Tuning an antibody Fv against a bacterial ankyrin repeat protein

The target, a bacterial ankyrin repeat domain-containing protein: MGKKKKNLPKNFDELINVGDISALKEVFTRCELDARGGSSKSTALCFYQVPNELVRWLVEQGADINARDNYRKTPLHKHAMSWCGNTELLLDLVQM

The starting antibody Fv: VH: QVQLQESGAELVRPGASVKLSCKASGYTSTDYAMNWVKQRPGQGLEWIGNINLLNGITNYNQKFKDKATLTVDKSSNTAYIQLSSPTSEDSAVYYCTRAHDLVYYWGQGTTLTVSA VL: DIQLTQSPALMSASPGEKVTMTCSASSSDISIYWYQQKPRSSPKPWIYLTSELVSGVPARFSGSGSGTSYSLTISSMEAEDAATYYCQQIKDLPYTFGGGTKLELK

The two are predicted to dock like this:
């Protein structure tokens, strides 16, 4: 019905830190799965400390795991550079 | 089946610090935030704050920042709220609440009475 | 802070009547959660994401709204629906509730 927003809310980082995954999922009732935010114009998959459960859910809903940020980095590339735990999950999801 | 079990009713004198508990069971670690809500008799609901059960990060409603302290014991999956220097204004039912699949489940509530 | 204003504060309805109560928000484009609370009981989740019924909630209940205006509707009042209903937002911290609408059986 109504058109979903292309931008993530400015508080998206804060919501990640709260750890209320239901509140994070609620964002995507109003925003596109591939909505962008932060200084890099990244999808949610690229955010530091994004919970693995949210990553899995977004991909299951159809989010583009290969979407590039403003620096042409994919989620897998960004998380591999930061040595964060999401790299293993992203490798599994990309190979599907 | 998710369950939140809160501690029993408390009767305290003004100024005597009190600590209430909320034990979670039946969760598969889908949501980490435990929220606390205050309801005075015959009144509405006020969000006090929440705590991330995994890493202990807290968020407080500014109204309660100097009144409430939220903590967690990961080993027992139990969240706590401590109320400093209670007054009659703190007499209320205190609820813990936590989401599972976009639905917020509530404990049964703990009644705190601060007597004169 | 996002303020939620519920109206009316108190209402009554006879069995079979259609009931509508509102929740107005100070910020637009939020999702509204609704809770039913009966005396001496904890609030029960009732509606989530503005319009989705929690499992077990009777089909006579519905939620709707967009922008700053949201509502809970009971298509045909039943005695068991007498309760206080609260709306809530979780878009921004602090999370906030409306002041409640008390629905009495007439």
């Amino acid at each position: 019905m109504g058109k979903k927003k292309k931008n993530l809310p400015k508080n998206f980082d804060e919501l990640i830190n709260v750890g209320d995954i239901s509140a994070l999922k609620e964002v995507f009732t109003r925003c596109e799965l591939d909505a962008r935010g932060g200084s890099s114009k990244s999808t949610a998959l690229c955010f530091y400390q994004v919970p693995n459960e949210l990553v899995r859910w977004l991909v299951e809903q159809g989010a583009d795991i290969n979407a590039r940020d403003n620096y042409r980095k994919t989620p897998l590339h960004k998380h591999a550079m930061s040595w964060c735990g999401n790299t293993e999950l992203l490798l599994d999801l990309v190979q599907m | 089946q998710v369950q939140l079990q809160e501690s029993g009713a408390e009767l305290v004198r003004p100024g005597a610090s009190v600590k209430l508990s909320c034990k979670a069971s039946g969760y598969t670690s889908t949501d980490y935030a435990m929220n606390w809500v205050k309801q005075r008799p015959g009144q509405g609901l006020e969000w006090i704050g929440n705590i991330n059960l995994l890493n202990g990060i807290t968020n407080y409603n500014q109204k309660f920042k100097d009144k409430a302290t939220l903590t967690v014991d990961k080993s027992s999956n139990t969240a706590y709220i401590q109320l400093s220097s209670p007054t009659s204004e703190d007499s209320a039912v205190y609820y813990c609440t936590r989401a599972h699949d976009l639905v917020y489940y509530w404990g049964q509530g703990t009644t705190l009475t601060v007597s004169a | 802070d996002i303020q939620l204003t519920q109206s009316p504060a108190l209402m009554s309805a006879s069995p079979g009547e259609k009931v509508t109560m509102t929740c107005s928000a100070s910020s637009s484009d939020i999702s509204i959660y609704w809770y039913q609370q009966k005396p001496r009981s904890s609030p029960k989740p009732w509606i989530y994401l503005t319009s989705e019924l929690v499992s077990g909630v009777p089909a006579r209940f519905s939620g709707s709204g967009s922008g700053t205006s949201y509502s809970l509707t009971i298509s045909s009042m039943e005695a068991e629906d007498a309760a206080t209903y609260y709306c809530q937002q979780i878009k921004d911290l602090p999370y906030t509730f409306g002041g409640g609408t008390k629905l009495e059986l007439k």

The site spans a loop holding Gly19 and Asp20 and its flanking helices, with Glu14, Asn17 and Val18 on one side and Ile21, Ser22, Glu26 and Arg30 on the other. Target residues have no prefix, while H: and L: mark the binder's heavy and light chains, each numbered sequentially rather than by an antibody scheme.

All structures and outcomes here are computed, not measured, and real binding may differ. Each candidate is made from, and compared with, the best design so far, called the parent.

1. H:Tyr32 forms a backbone hydrogen bond with Gly19, H:Ala99 grazes Asp20 and Ser22, H:Leu102 rests against Ser22 and Lys25, and the L:Asp29 backbone bonds to Arg30. Do H:Y32R, H:A99V, H:L102K and L:D29Q reduce the binder's hold on the target? Result: Yes, the predicted hold is reduced. No reliable pose emerges, so the cause is uncertain, although a lysine beside Lys25 could be repelled.

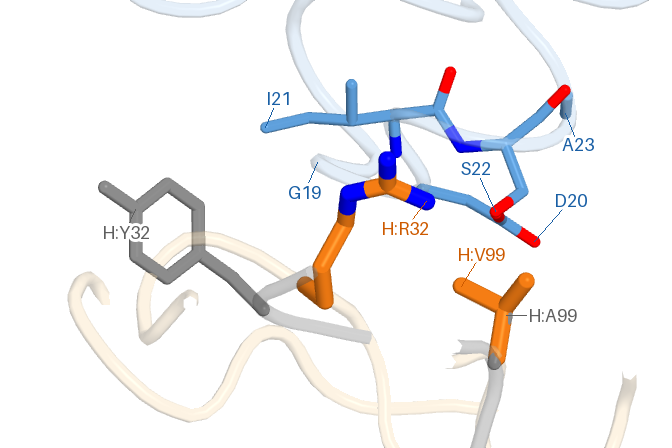
H:Y32R and H:A99V on the parent's pose near Gly19 to Ala23, with old side chains gray, new ones orange and target residues blue. Dashes in these pictures mark polar contacts in a single prediction; a bond that most other predictions lack is treated as absent in the text.

2. H:Ala99 lies at the edge of Asp20 and Ser22, and L:Tyr95 hydrogen-bonds to Asp20. Gain, loss or no change from H:A99L with L:Y95W? Result: A predicted loss. The binder cannot be placed with confidence. Both side chains grow and the tyrosine hydroxyl disappears, so Asp20 may be crowded while losing a partner.

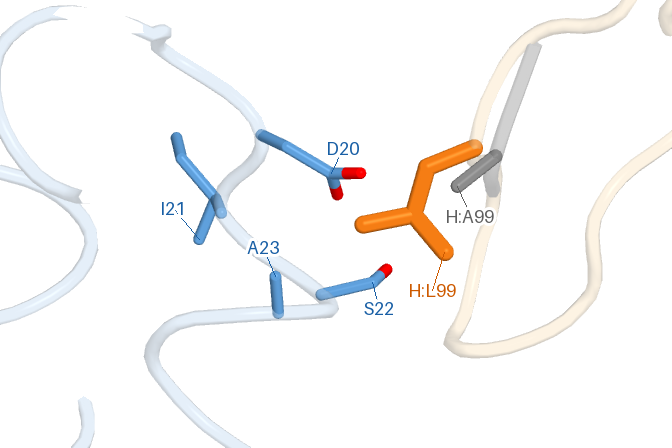
H:A99L on the parent's pose, beside Asp20 and Ser22.

3. H:Tyr32 meets Gly19 through its backbone, and the methyl of H:Ala99 just reaches Asp20 and Ser22. Can a variant with H:Y32N and H:A99S out-bind the parent? Result: Yes, it is predicted to, and it becomes the parent. H:Asn32 keeps the backbone bond, while H:Ser99 hydrogen-bonds to both Asp20 and Ser22. A small hydroxyl probably suits this polar spot, though the two edits are not tested apart.

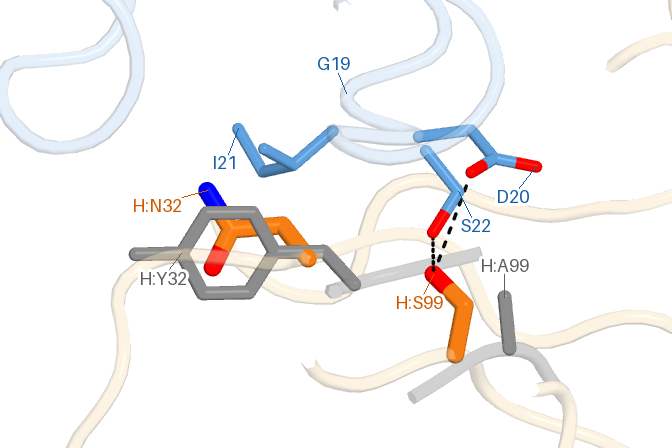
H:A99S and H:Y32N with Gly19, Asp20 and Ser22.

4. H:Tyr104 hydrogen-bonds to Asp20 and lies against Ser22, while L:Ile30 brushes Glu26. Is the effect of H:Y104G with L:I30K on affinity enhancing, neutral or detrimental? Result: Detrimental, as modelled. The binder moves to another pose, where H:Gly104 skims Met81 and L:Lys30 contacts the target's Glu88 and Leu91 and forms a salt bridge with its Asp92. Removing the tyrosine may release an anchor at the original site.

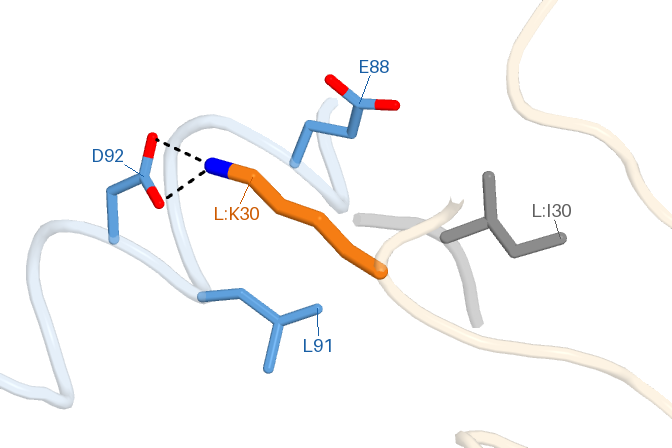
L:I30K near target Glu88, Leu91 and Asp92, with the parent laid onto the new pose.

5. H:Asn52 hydrogen-bonds to the backbone of Asn17 and Val18, and L:Tyr95 to Asp20. Do H:N52Y and L:Y95G loosen the binder's grip? Result: Yes, the predicted grip is far weaker. There is no dependable pose to inspect, but a bulky ring may not fit where the small amide does, and glycine has no side chain to offer Asp20.

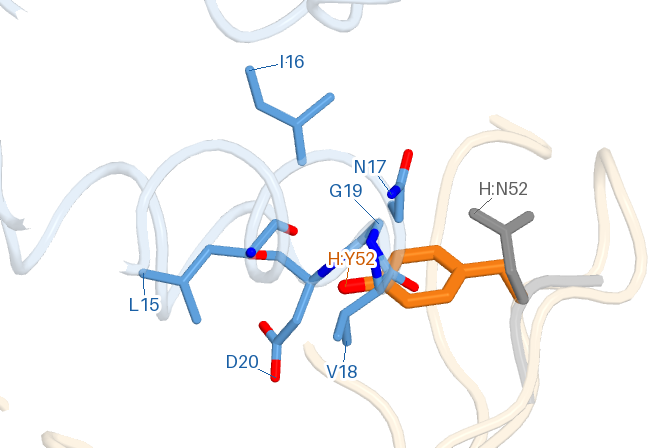
H:N52Y on the parent's pose, beside Asn17 and Val18.

6. L:Ile90 sits against Ala23 and Glu26, and L:Tyr95 donates a hydrogen bond to Asp20. Gain, loss or no change from L:I90E with L:Y95I? Result: A large computed loss. The pose is unresolved. Plausibly Glu26 repels the new glutamate, while isoleucine cannot replace the bond to Asp20.

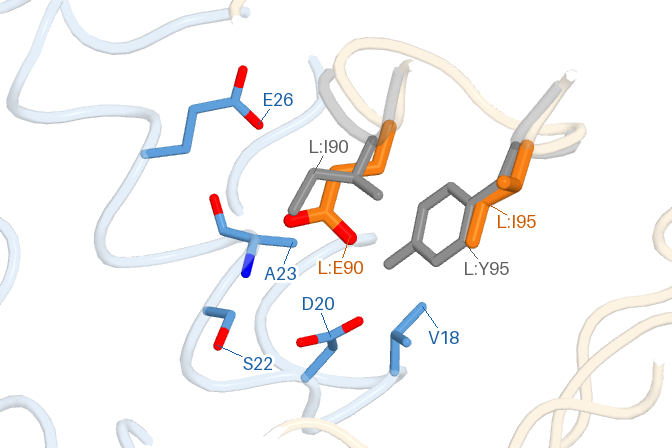
L:I90E and L:Y95I on the parent's pose, near Asp20, Ala23 and Glu26.

7. H:Ala33 touches Asp20, H:Asn59 grazes Glu14 and Val18, L:Ile90 meets Ala23 and Glu26, and L:Lys91 lies against Arg30 while its backbone bonds to Asn11. Can H:A33W, H:N59V, L:I90Y and L:K91D together beat the parent? Result: No, predicted binding falls far short. No trustworthy pose shows why, though large rings at two already packed positions may be hard to accommodate.

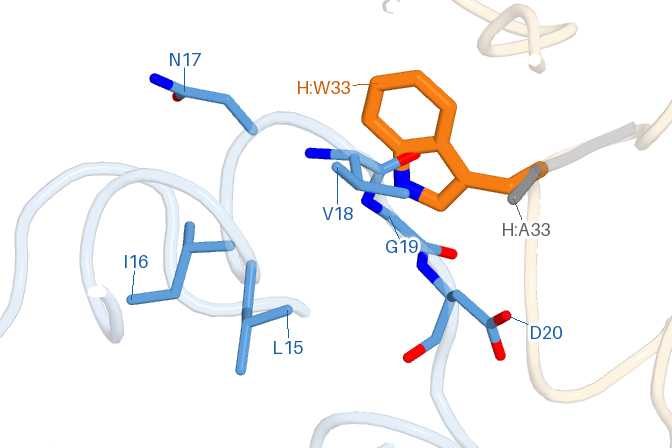
H:A33W on the parent's pose, beside Val18, Gly19 and Asp20.

8. H:Ser99, H:Tyr104 and L:Tyr95 all hydrogen-bond to Asp20, and L:Leu49 leans on Glu26 and Thr29. How would you classify H:S99T, H:Y104F, L:L49M and L:Y95D together: enhancing, neutral or detrimental? Result: Strongly detrimental to predicted affinity. The binder's placement is uncertain. Removing both tyrosine hydroxyls and bringing a negative charge toward Asp20 is a likely cause.

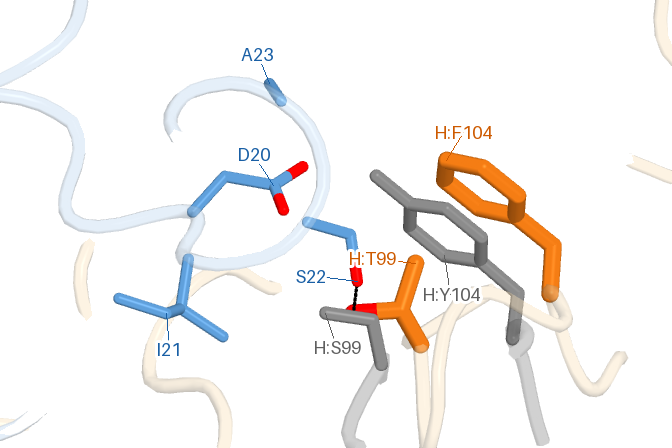
H:S99T and H:Y104F with Asp20 and Ser22.

9. H:Ile57 only brushes Asn17, as H:Asn59 does Glu14 and Val18, and L:Tyr33 does Glu26; L:Leu93 rests on Glu14. Do H:I57R, H:N59V, L:Y33I and L:L93F weaken the hold? Result: No, the expected hold is about the same, so the parent stays. H:Arg57 hydrogen-bonds to Asn17 and Gln49, H:Val59 packs against Glu14 and Val18, and L:Phe93 also reaches Leu15. However, L:Ile33 has no steady contact and L:Leu49 leaves Thr29, which may offset those gains.

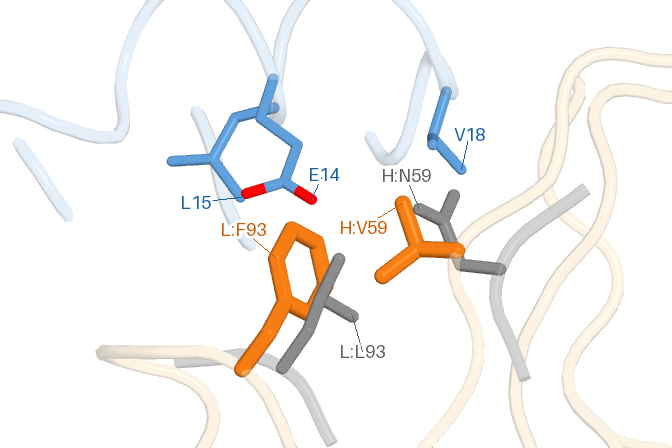
L:L93F and H:N59V with Glu14, Leu15 and Val18.

10. L:Tyr33 scarcely reaches Glu26, while L:Tyr95 bonds to Asp20. Gain, loss or no change from L:Y33M with L:Y95H? Result: A modelled loss. L:Met33 makes no lasting contact, L:His95 only grazes Asp20, and L:Asp92 loses its bond to Asn11. Since candidate 9 gives up L:Tyr33 and still ties, suspicion falls on the histidine, probably too short to stand in for tyrosine.

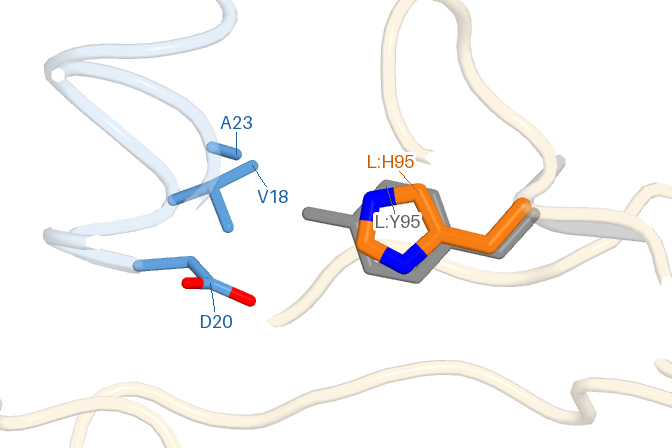
L:Y95H with Val18, Asp20 and Ala23.

11. H:Asp31 bonds to the Ile21 backbone near Asp20, H:Ala33 touches Asp20, L:Asp29 pairs with Lys5, and L:Ser31 hydrogen-bonds to Glu26. Can a variant with H:D31L, H:A33Y, L:D29Y and L:S31N out-bind the parent? Result: No, it ties in the prediction and is not kept. The pose differs: H:Leu31 and H:Tyr33 lie against Ser22 and Glu26, L:Asn31 bonds to the backbone of Asn17 and Val18, and L:Tyr29 has no steady partner. One set of contacts apparently substitutes for another.

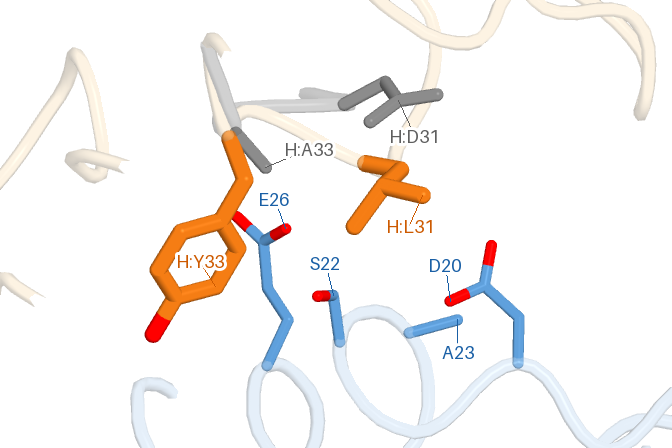
H:D31L and H:A33Y near Ser22, Ala23 and Glu26, with the parent laid onto the new pose.

12. H:Asn55 lightly touches Asn17, and L:Ser31 bonds to Glu26 through both backbone and side chain. Is H:N55L with L:S31D enhancing, neutral or detrimental? Result: Enhancing for predicted affinity, and this becomes the parent. H:Leu55 packs against Gln49, L:Asp31 hydrogen-bonds to Thr29 and forms a salt bridge with Arg30, and L:Tyr33 now bonds to Glu26. Together these seem to outweigh placing an acid near Glu26.

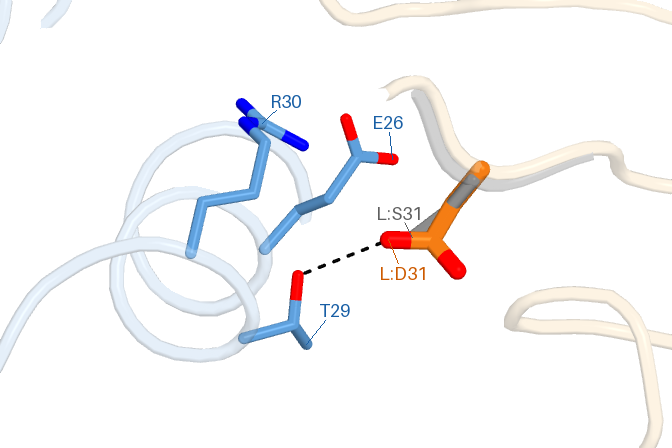
L:S31D with Glu26, Thr29 and Arg30.

13. H:Thr30 hydrogen-bonds to Glu53, H:His100 skims Ser22, L:Leu49 covers Glu26 and Thr29, and L:Asp92 bonds to Asn11. Do H:T30E, H:H100Y, L:L49V and L:D92N reduce the hold? Result: Yes, the computed hold is greatly reduced. With no convincing pose, we can only suspect that Glu53 repels the glutamate and that the shorter valine loses packing.

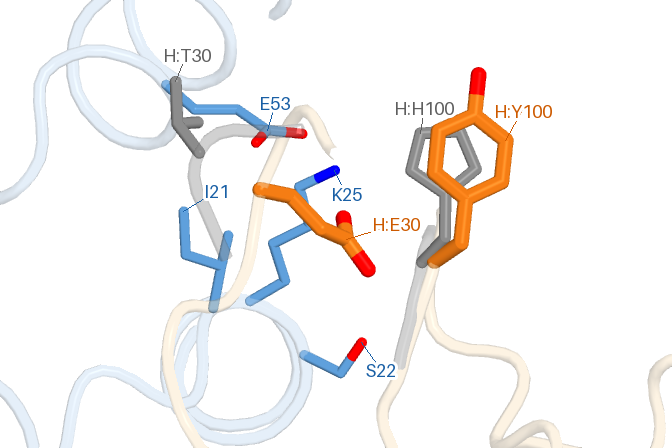
H:T30E and H:H100Y on the parent's pose, near Ser22, Lys25 and Glu53.

14. H:Asp31 contacts Ile21 close to the similarly charged Asp20, and L:Lys91 lies against another positive residue, Arg30. Gain, loss or no change from H:D31S with L:K91R? Result: Essentially no predicted change, so the parent stays. H:Ser31 bonds to the Gly19 backbone and still touches Ile21, L:Arg91 remains against Arg30, and L:Ile90 slips off Glu26. Any relief of repulsion may be small or cancelled by the lost packing.

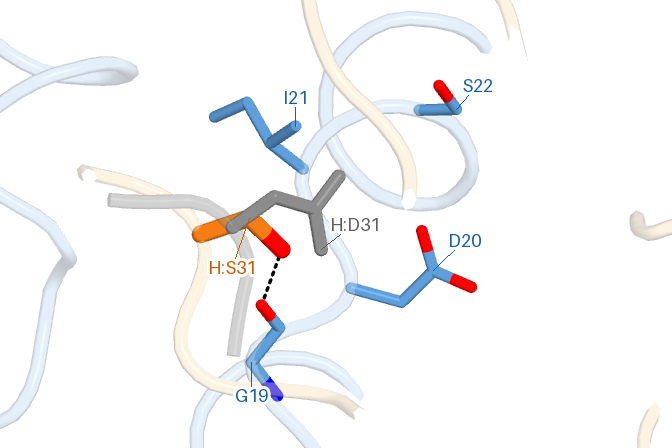
H:D31S with Gly19, Asp20 and Ile21.

15. H:Leu55 rests on Gln49, and H:Ser99 bonds to Asp20 and Ser22. Can a variant with H:L55N and H:S99A, both starting residues, out-bind the parent? Result: No, it is predicted to fall short. H:Asn55 has no stable contact and H:Ala99 hardly reaches the serine's partners, although H:Asp31 gains bonds to Ser22. This supports the value of the leucine and serine as a pair without separating their shares.

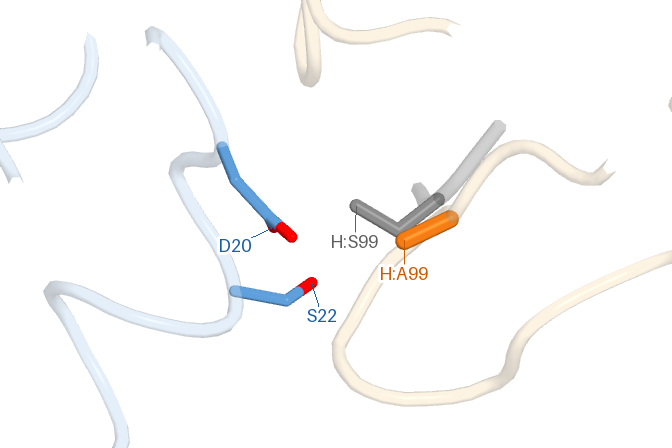
H:S99A with Asp20 and Ser22.

16. H:Asp31 bonds to the Ile21 backbone near Asp20, H:Asn50 grazes Val18, H:Ile57 lies against Asn17, and L:Tyr33 hydrogen-bonds to Glu26. Are H:D31S, H:N50T, H:I57V and L:Y33K together enhancing, neutral or detrimental? Result: Enhancing, as modelled, and all four pass into the new parent. L:Lys33 forms a salt bridge with Glu26, H:Thr50 packs against Val18, and H:Ser31 bonds to the Gly19 and Ile21 backbones. H:Asn35 gains a bond to Asp20 and H:Asn59 to Glu14, while H:Val57 only brushes Asn17 and H:Leu102 leaves Ser22. Better charge matching probably helps, but no single edit can take the credit.

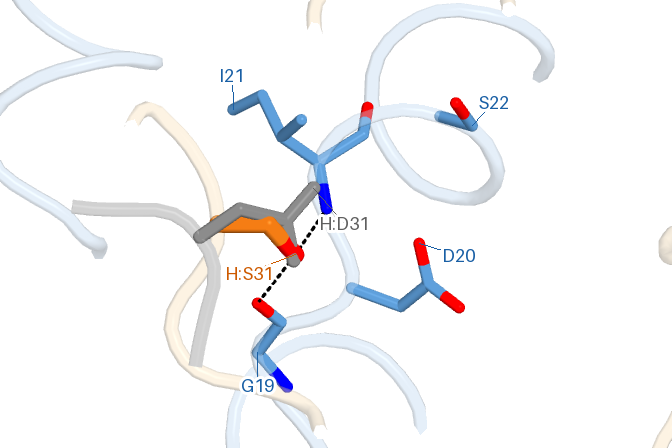
H:D31S beside Gly19, Asp20, Ile21 and Ser22.

17. L:Asp92 hydrogen-bonds to Asn11, and L:Leu93 sits against Glu14. Do L:D92S and L:L93Y loosen the grip? Result: No, the predicted grip is about the same, and the parent stays. L:Tyr93 spans Glu14 and Leu15, but L:Ser92 lets go of Asn11, and H:Asn32 and H:Ala33 lose their backbone bonds with Gly19. Added packing seems to balance lost hydrogen bonds.

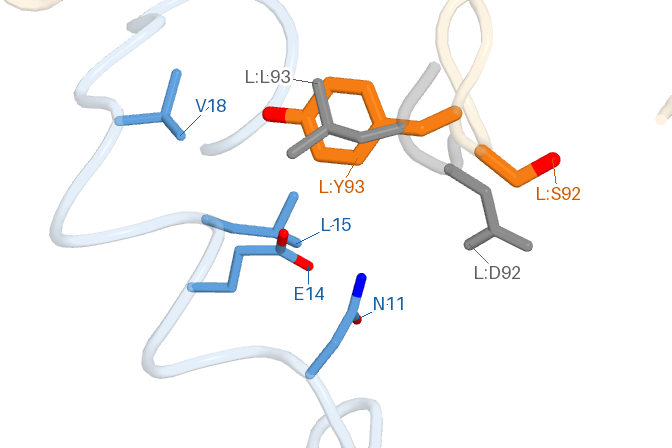
L:L93Y and L:D92S with Asn11, Glu14 and Leu15.

18. H:Ala33 nestles against Val18 and Asp20 with a backbone bond to Gly19, H:Leu55 meets Gln49, H:Val57 skims Asn17, and L:Tyr95 bonds to Asp20. Gain, loss or no change from H:A33K, H:L55I, H:V57I and L:Y95D? Result: A large predicted loss. No pose is reliable, but the long lysine may crowd the loop, and Asp20 probably repels the new aspartate.

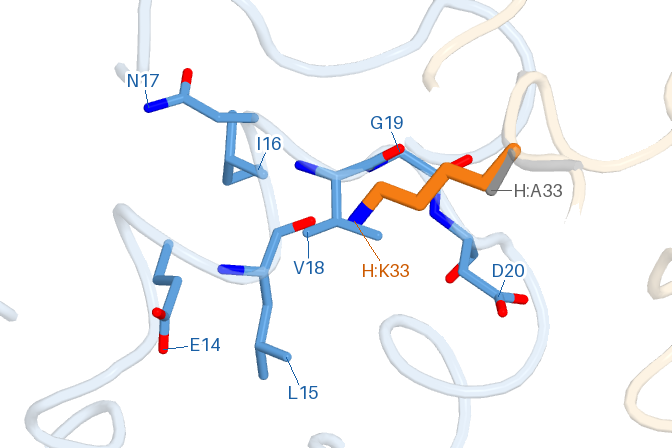
H:A33K on the parent's pose, beside Val18, Gly19 and Asp20.

The best design overall is candidate 16: VH: QVQLQESGAELVRPGASVKLSCKASGYTSTSNAMNWVKQRPGQGLEWIGTINLLLGVTNYNQKFKDKATLTVDKSSNTAYIQLSSPTSEDSAVYYCTRSHDLVYYWGQGTTLTVSA VL: DIQLTQSPALMSASPGEKVTMTCSASSSDIDIKWYQQKPRSSPKPWIYLTSELVSGVPARFSGSGSGTSYSLTISSMEAEDAATYYCQQIKDLPYTFGGGTKLELK

It carries H:D31S, H:Y32N, H:N50T, H:N55L, H:I57V, H:A99S, L:S31D and L:Y33K. It is predicted to bind far better than the start, with moderate confidence in the modelled interface.

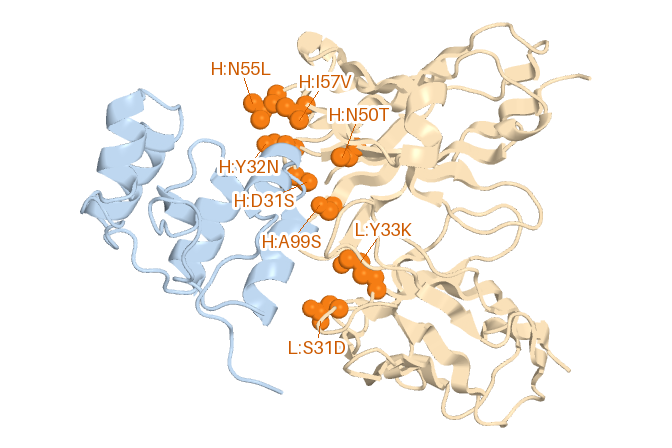
The whole final complex, with the target pale blue, the binder pale orange and side chains that differ from the start as orange spheres.

What does this target want from a binder? The predictions favor neutral hydrogen-bond donors around Asp20: H:Ser99, H:Tyr104, L:Tyr95 and H:Asn35. Along Asn17 to Ile21 they favor compact residues, with H:Ser31, H:Asn32, H:Ala33 and H:Asn52 bonding to the target backbone and H:Thr50 against Val18. On the following helix they favor opposite charges, L:Lys33 for Glu26 and L:Asp31 for Arg30, supported by the nonpolar L:Leu49 and L:Ile90. H:Leu55 adds packing at Gln49.

Because edits always come in groups, the cautions are inferences too. Every candidate that replaces L:Tyr95 or H:Tyr104 is predicted to bind less well, as is every one with a residue larger than serine at H:99. The predictions also disfavor acids facing Asp20, Glu26 or Glu53, unless a partner such as Arg30 compensates, and large residues at H:33, which accompany either a loss or a different pose. Aromatic rings at L:93 extend contact to Leu15, but the candidates carrying them only tie.